User: The target is the bacterial Clp protease adapter ClpS: MTEEKSNQQVQTDVEIKEPSRYNVLFMNDDYTPIDFVQSLLVDIFYHKPDDSEELAKLIHEKGKAIVGTYTYEVAEQKSIESTTMARSAGHPLQVTIEQE

The starting nanobody is: QVQLVESGGGLVQAGGSLRLSCAVSGRTISTDAVGWFRQAPGKEREFVATILGRSDFTLYADSVKGRFTISRDTAKNMVFLQMNSLKIEDTALYYCAVWVLDYDSDTGGLRLYEYWGQGTQVTVSS

Predicted complex (target, then binder):
Amino acid sequence: MTEEKSNQQVQTDVEIKEPSRYNVLFMNDDYTPIDFVQSLLVDIFYHKPDDSEELAKLIHEKGKAIVGTYTYEVAEQKSIESTTMARSAGHPLQVTIEQE
Amino acid sequence: QVQLVESGGGLVQAGGSLRLSCAVSGRTISTDAVGWFRQAPGKEREFVATILGRSDFTLYADSVKGRFTISRDTAKNMVFLQMNSLKIEDTALYYCAVWVLDYDSDTGGLRLYEYWGQGTQVTVSS
Repeated sequence: MTEEKSNQQVQTDVEIKEPSRYNVLFMNDDYTPIDFVQSLLVDIFYHKPDDSEELAKLIHEKGKAIVGTYTYEVAEQKSIESTTMARSAGHPLQVTIEQE
Repeated sequence: QVQLVESGGGLVQAGGSLRLSCAVSGRTISTDAVGWFRQAPGKEREFVATILGRSDFTLYADSVKGRFTISRDTAKNMVFLQMNSLKIEDTALYYCAVWVLDYDSDTGGLRLYEYWGQGTQVTVSS
């Protein structure tokens, strides 16, 4: 997916065609099982199983990782989906969004 | 400060109906994700229903689908759960929740904040 440009004054950006891109991040915690994180990466973010295993390990080892990059609306939707699924399974997984 | 107060719980006979309300203060919830969870004694908290964000897409747990309806009233800043055809298995403490995507000064980005109420008890008798 194509990366978005930096934040700029609204006036000068009226004609910009490409929307800003947003990174969705999963934050590590001591309670959310790694295989649950893998299932979200496959089911919500559409990572292949091998990639999701690697990414879940990265989250655990580094404390956080980018799990996908999208337009604002898609990033928001996937963050809410991830959070509600985690809470339904009893896990405190924290999801954040930052502009690329 | 966002606060959630549930009400409308009580004792009801199996097959009956009950409507739960969640009054939200400190924020207008027109585009926020909102939901209901429940917890029976000795069990983990389980998902009941959610309205996801701006799309108003609704999602229900299989155990309540067709019997429960989640809704919101933006003019009153309230969330509702209409519960019909109640079963003894629906006995639980019911919690309202709101998820807010908002600015996080620590990161300079957006964070998904979550808020929970204290819960309202629903008891279904035979």

How does it sit?

Expert: Numbering sequentially along each chain, the binder's Ala33, Leu52, Trp99, Leu112 and framework Phe37 lie against a target helix around Ile80 and Thr84. In CDR3, Leu101 and Leu110 contact the target's strand residue Ile97, and Glu114 forms a salt bridge with target Arg87. All structures and binding effects here are computed and would need experiments to confirm them.

User: What happens with Gly53 to Ser in CDR2 and Trp99 to Phe in CDR3?

Expert: The pair is predicted to strengthen binding and becomes the incumbent. Position 53 has no steady contact before or after, while the smaller ring at 99 trades target Thr84 for Ile80 and Thr83. It may fit the helix better, but neither mutation is tested alone.

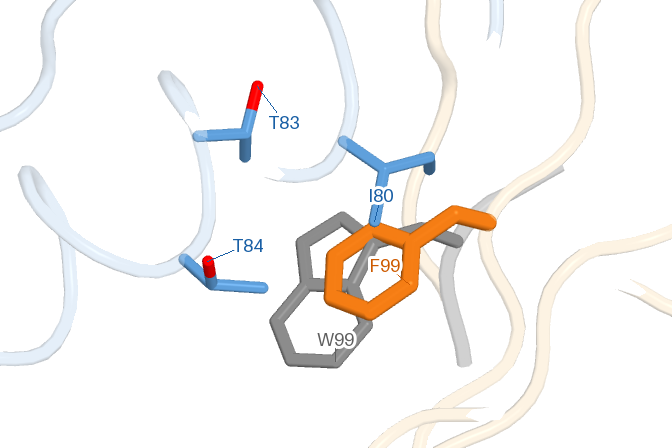
Trp99 to Phe beside Ile80, Thr83 and Thr84, with the old side chain gray, the new one orange and target residues blue. In every panel, a dashed line is a polar contact in that particular model; the text counts only contacts that most of the models share.

User: And Phe57 to Ala, in CDR2?

Expert: This is predicted to strengthen binding, so it joins the incumbent. The ring's contact with target Gln77 disappears and the nanobody shifts: framework Phe37 reaches target Ile80, and Arg45 reaches Thr84 and Ser88, while Ala33 and Leu52 leave Ile80. Removing bulk may allow a better seating.

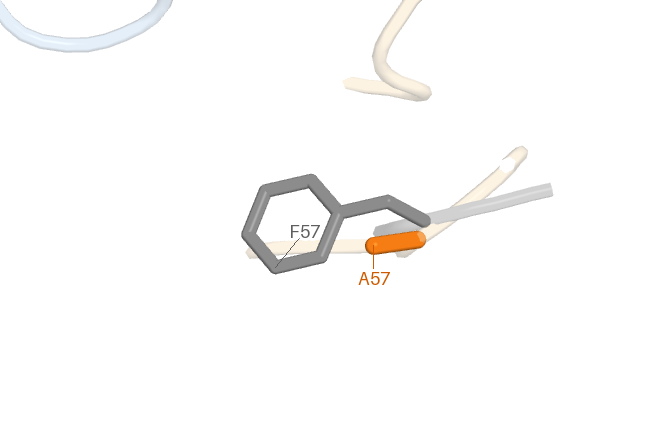
Phe57 to Ala, with the old binder laid onto the new pose and no target residue near enough to draw.

User: What about Ser55 to Asn, in the same loop?

Expert: Binding is predicted to weaken. Serine rests against target Glu73, whereas asparagine only grazes it, and the framework loses some helix contacts. The larger side chain may fit poorly here.

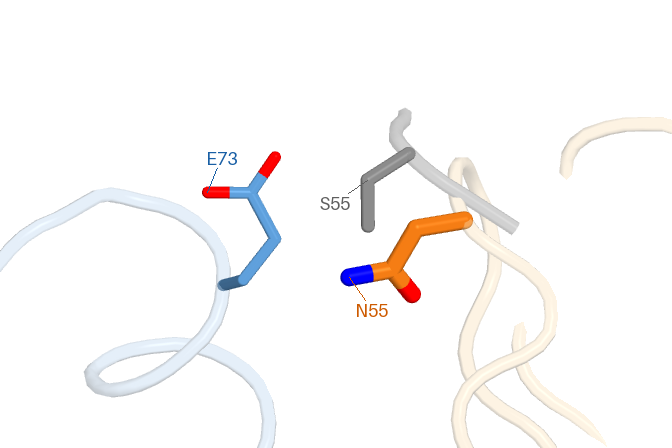
Ser55 to Asn beside target Glu73.

User: Ser53 to His?

Expert: It is predicted to weaken binding. In the incumbent's shifted pose, Ser53 hydrogen-bonds to target Glu76 through both backbone and side chain. Histidine hardly reaches Glu76, suggesting its ring cannot reproduce that geometry.

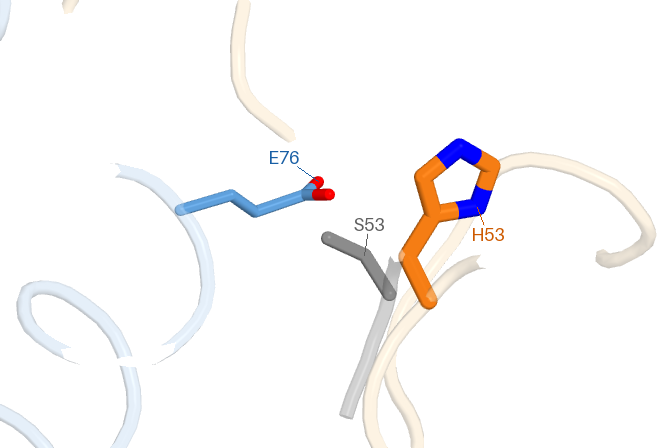
Ser53 to His near target Glu76, with the old binder laid onto the new pose.

User: And returning Ser53 to Gly?

Expert: The reversal is predicted to weaken binding. Glycine also loses the hydrogen bonds to target Glu76, so bulk alone cannot be the problem. The serine hydroxyl appears to matter in this pose.

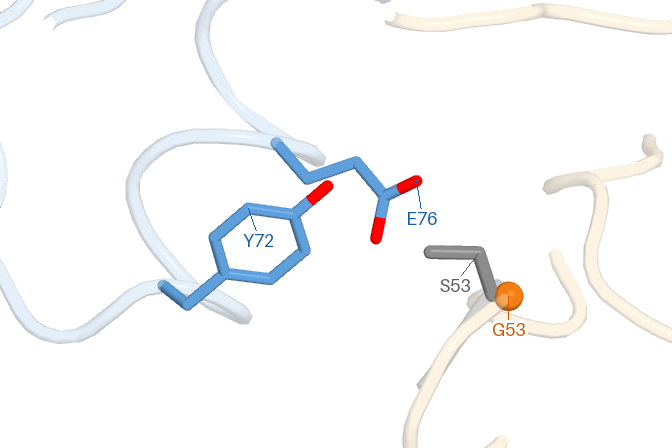
Ser53 to Gly near target Tyr72 and Glu76.

User: How do Leu52 to Arg in CDR2 and Leu110 to Tyr in CDR3 fare?

Expert: Together they are predicted to weaken binding greatly. Leu52 normally lies against target Glu73, Glu76 and Gln77, while Leu110 holds Ile97 by side chain and backbone. The variant has no reliable pose, so contacts cannot show which larger residue is responsible.

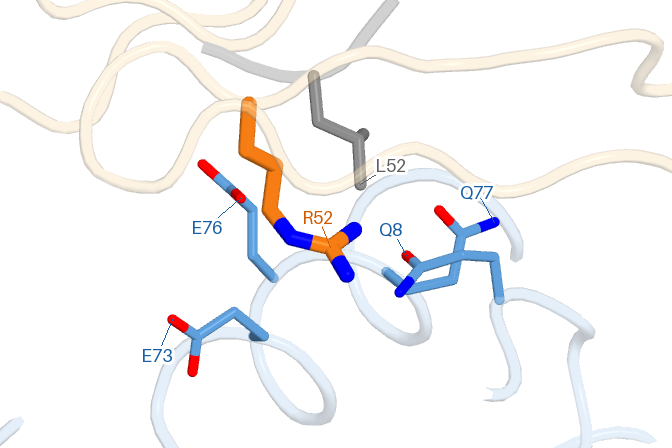
Leu52 to Arg with target Gln8, Glu73, Glu76 and Gln77.

User: What does Leu101 to Asp do in CDR3?

Expert: It is predicted to weaken binding. Leucine covers target Tyr72, Glu76 and Ile97. Aspartate gains a hydrogen bond to Tyr72 but puts negative charge near Glu76, and binder Leu110 and Leu112 lose some packing. Repulsion and lost hydrophobic contact probably outweigh the new bond.

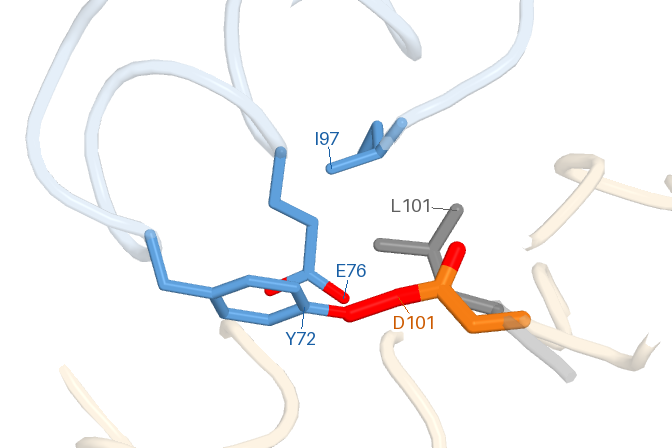
Leu101 to Asp among target Tyr72, Glu76 and Ile97.

User: Leu52 to Lys with Leu110 to Ile?

Expert: The combination is predicted to weaken binding. Ile110 keeps leucine's packing and backbone bond with target Ile97. Lys52 retains Glu73 and Gln77 but loses Glu76, forming no salt bridge despite the acidic surroundings. That loss may contribute, though the mutations are not separated.

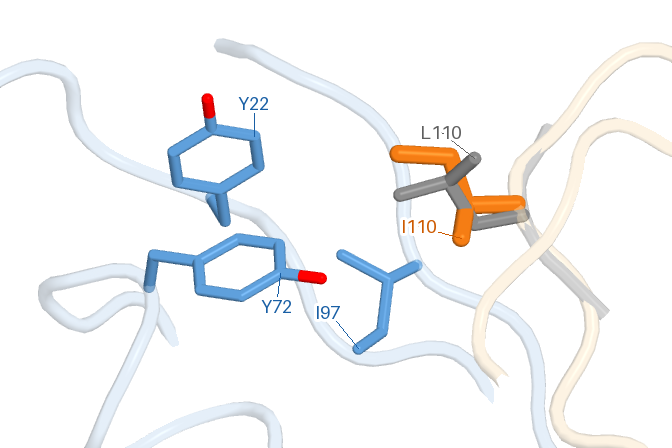
Leu110 to Ile beside target Tyr22, Tyr72 and Ile97.

User: What about Ser55 to Thr with Glu114 to Lys?

Expert: This trial is predicted to weaken binding sharply, and no dependable pose emerges. Ser55 normally touches target Glu73, and Glu114 pairs with Arg87. Lysine would face a like charge there, a plausible cause, although threonine may contribute too.

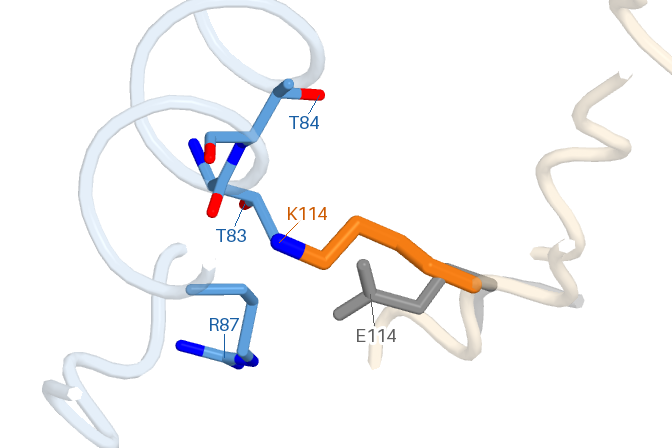
Glu114 to Lys near target Thr83, Thr84 and Arg87, with the variant laid onto the earlier design's pose.

User: And Leu52 to Glu with Glu114 to Gln?

Expert: Predicted binding is essentially unchanged, and the incumbent stays. Glu52 touches target Glu73 despite their like charges, while Gln114 gives up the Arg87 salt bridge and only brushes Thr83 and Thr84. Both look unfavorable, so the contacts do not explain this result.

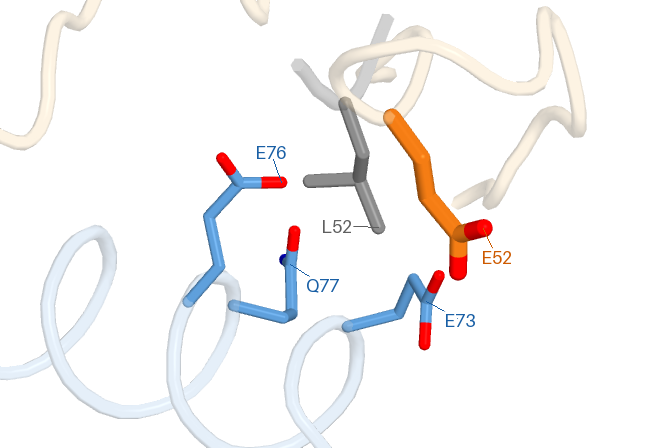
Leu52 to Glu beside target Glu73, Glu76 and Gln77.

User: What of Glu114 to Asp?

Expert: It is predicted to strengthen binding greatly and gives a new incumbent. Aspartate keeps the salt bridge with target Arg87 and adds contact with Thr83, while binder Leu112 gains a backbone hydrogen bond to target Val95. The shorter acid may let CDR3 settle closer to the strand.

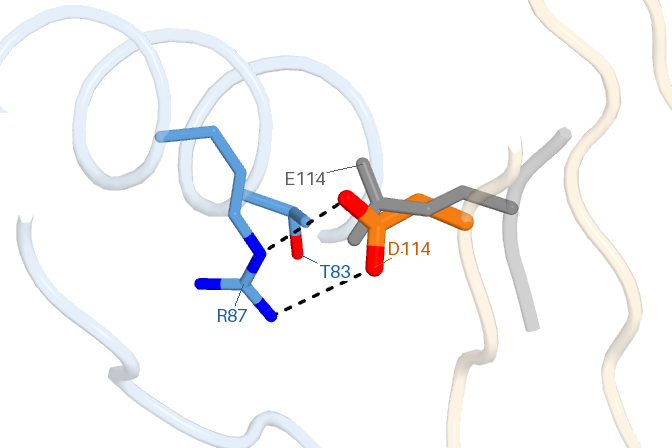
Glu114 to Asp beside target Thr83 and Arg87.

User: Gly109 to Asn, in CDR3?

Expert: Binding is predicted to weaken. Glycine only skims target Ile97, whereas asparagine rests on Glu98. That added contact does not explain the decline; perhaps the loop needs glycine's backbone freedom.

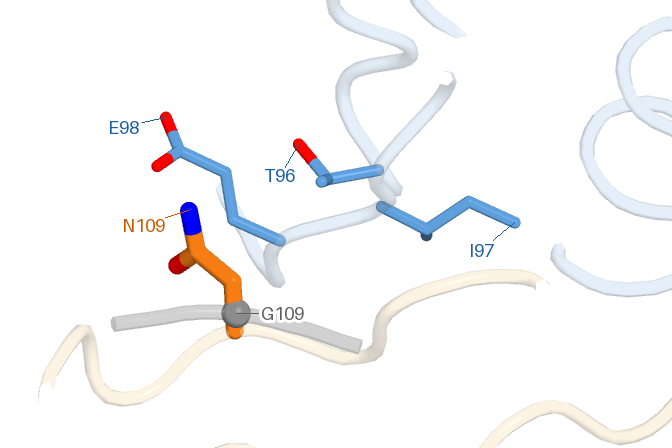
Gly109 to Asn near target Thr96, Ile97 and Glu98.

User: How about Ser53 to Val?

Expert: This is predicted to weaken binding substantially. The hydrogen bonds to target Glu76 vanish, the pose shifts, and binder Phe37 and Arg45 lose packing on the helix. As with histidine and glycine, the missing hydroxyl is a likely cause.

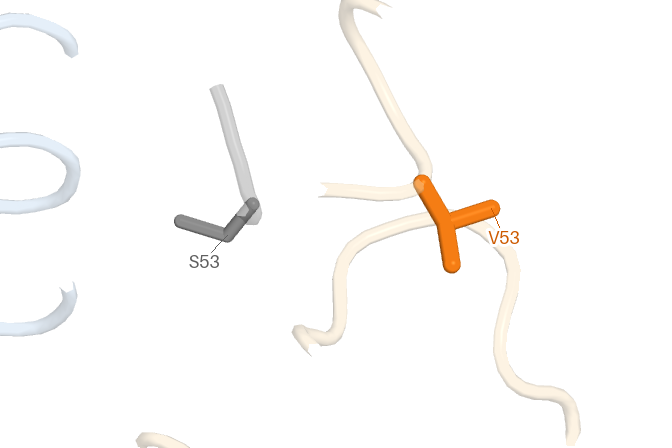
Ser53 to Val, with the old binder laid onto the new pose and no target residue near enough to draw.

User: And Leu52 to Ile?

Expert: Even this similar residue is predicted to weaken binding greatly. Isoleucine keeps target Glu76 and Gln77 but trades Glu73 for Ile80. Binder Ala33 and Phe47 gain contacts, while Phe37 and Arg45 lose helix packing and Thr50 loses its hydrogen bond to target Gln77. Branching nearer the backbone may disturb the seating.

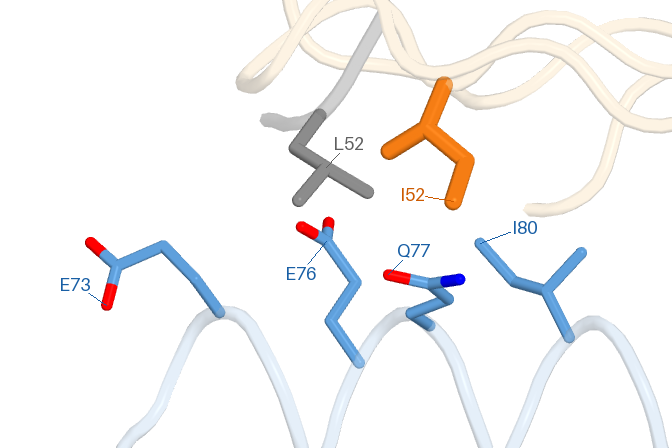
Leu52 to Ile among target Glu73, Glu76, Gln77 and Ile80.

User: What does Asp114 to Lys do?

Expert: It is predicted to weaken binding severely. Aspartate's contacts with target Thr83 and Arg87 give way to no trustworthy pose. Lysine is the only mutation this time, which supports the inference that positive charge is unwelcome opposite Arg87.

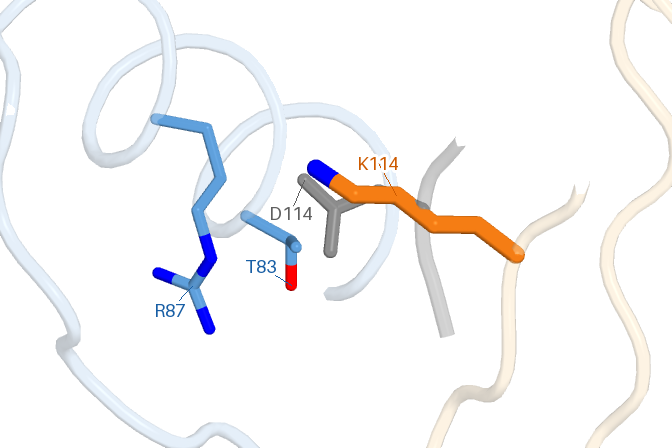
Asp114 to Lys near target Thr83 and Arg87.

User: Ser55 to Gly?

Expert: Predicted binding stays about level, so the incumbent keeps serine. Glycine drops the contact with target Glu73, which seems dispensable. Given the asparagine result, smallness may matter more here than contact.

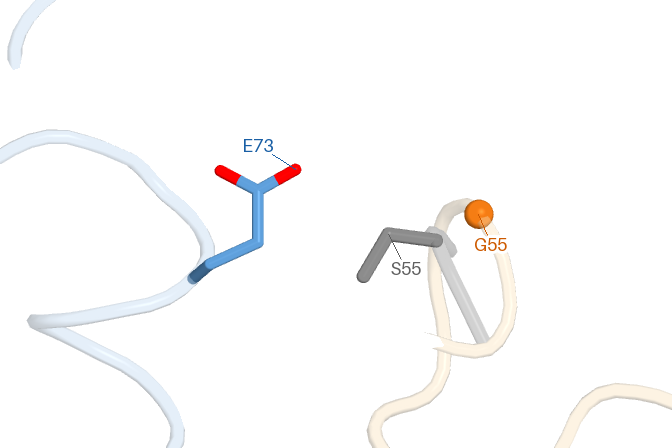
Ser55 to Gly near target Glu73.

User: What about Ala33 to Tyr, in CDR1?

Expert: The mutation is predicted to weaken binding. Alanine scarcely meets target Glu76 and Ile80, whereas tyrosine leans on Ile80 and hydrogen-bonds to Gln77. However, binder Phe37 loses Ile80, Thr50 loses its Gln77 bond, and Arg45 loses Thr84. The ring seems to displace existing partners.

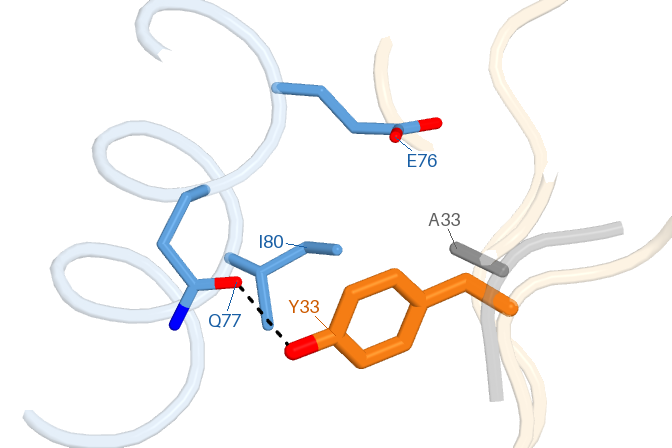
Ala33 to Tyr beside target Glu76, Gln77 and Ile80.

User: And Phe99 to Tyr with Leu101 to Val?

Expert: Binding is predicted to weaken considerably. Tyr99 keeps target Ile80 and adds a hydrogen bond to Thr84, but Val101 loses Ile97 and only grazes Tyr72 and Glu76. Binder Asp114 also loses packing against Arg87. Valine may be too short, though neither mutation is isolated.

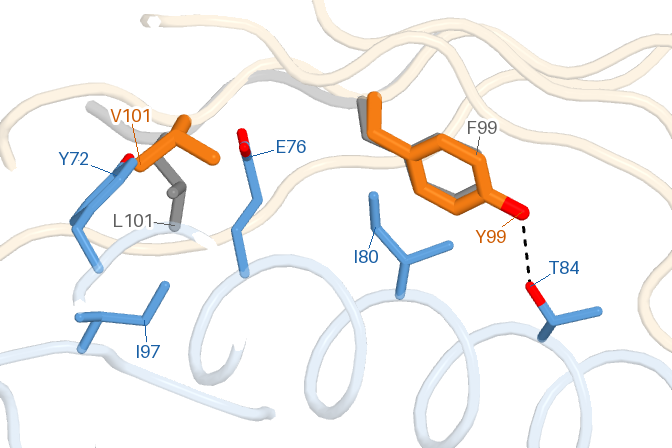
Phe99 to Tyr and Leu101 to Val with target Tyr72, Glu76, Ile80, Thr84 and Ile97.

User: Which design comes out best?

Expert: The one carrying Gly53 to Ser, Phe57 to Ala, Trp99 to Phe and Glu114 to Asp. It has a confidently modelled interface and is predicted to bind far more strongly than the start. Its sequence is: QVQLVESGGGLVQAGGSLRLSCAVSGRTISTDAVGWFRQAPGKEREFVATILSRSDATLYADSVKGRFTISRDTAKNMVFLQMNSLKIEDTALYYCAVFVLDYDSDTGGLRLYDYWGQGTQVTVSS

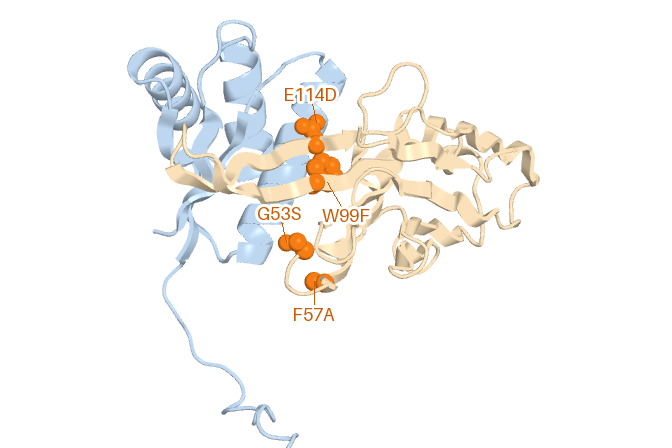
The final complex, with the target pale blue, the binder pale orange and side chains that differ from the start as orange spheres.

User: So what does this target want from a binder?

Expert: The predictions favor close packing along the helix from target Tyr72 to Ser88, with backbone pairing to the adjacent strand. Binder Phe37, Phe99 and Leu112 cover target Ile80, Leu101 spans Tyr72 and Ile97, and the backbones of Leu110 and Leu112 bond to target Ile97 and Val95.

On either side, they favor short polar residues: serine at binder position 53 for target Glu76, and aspartate at 114 for Arg87. Leucine suits position 52, and small residues suit 33, 55, 57 and 109.

They argue against positive charge at 114, an acid at 101, isoleucine at 52, and added bulk that makes a new contact at the expense of the framework's hold on the helix.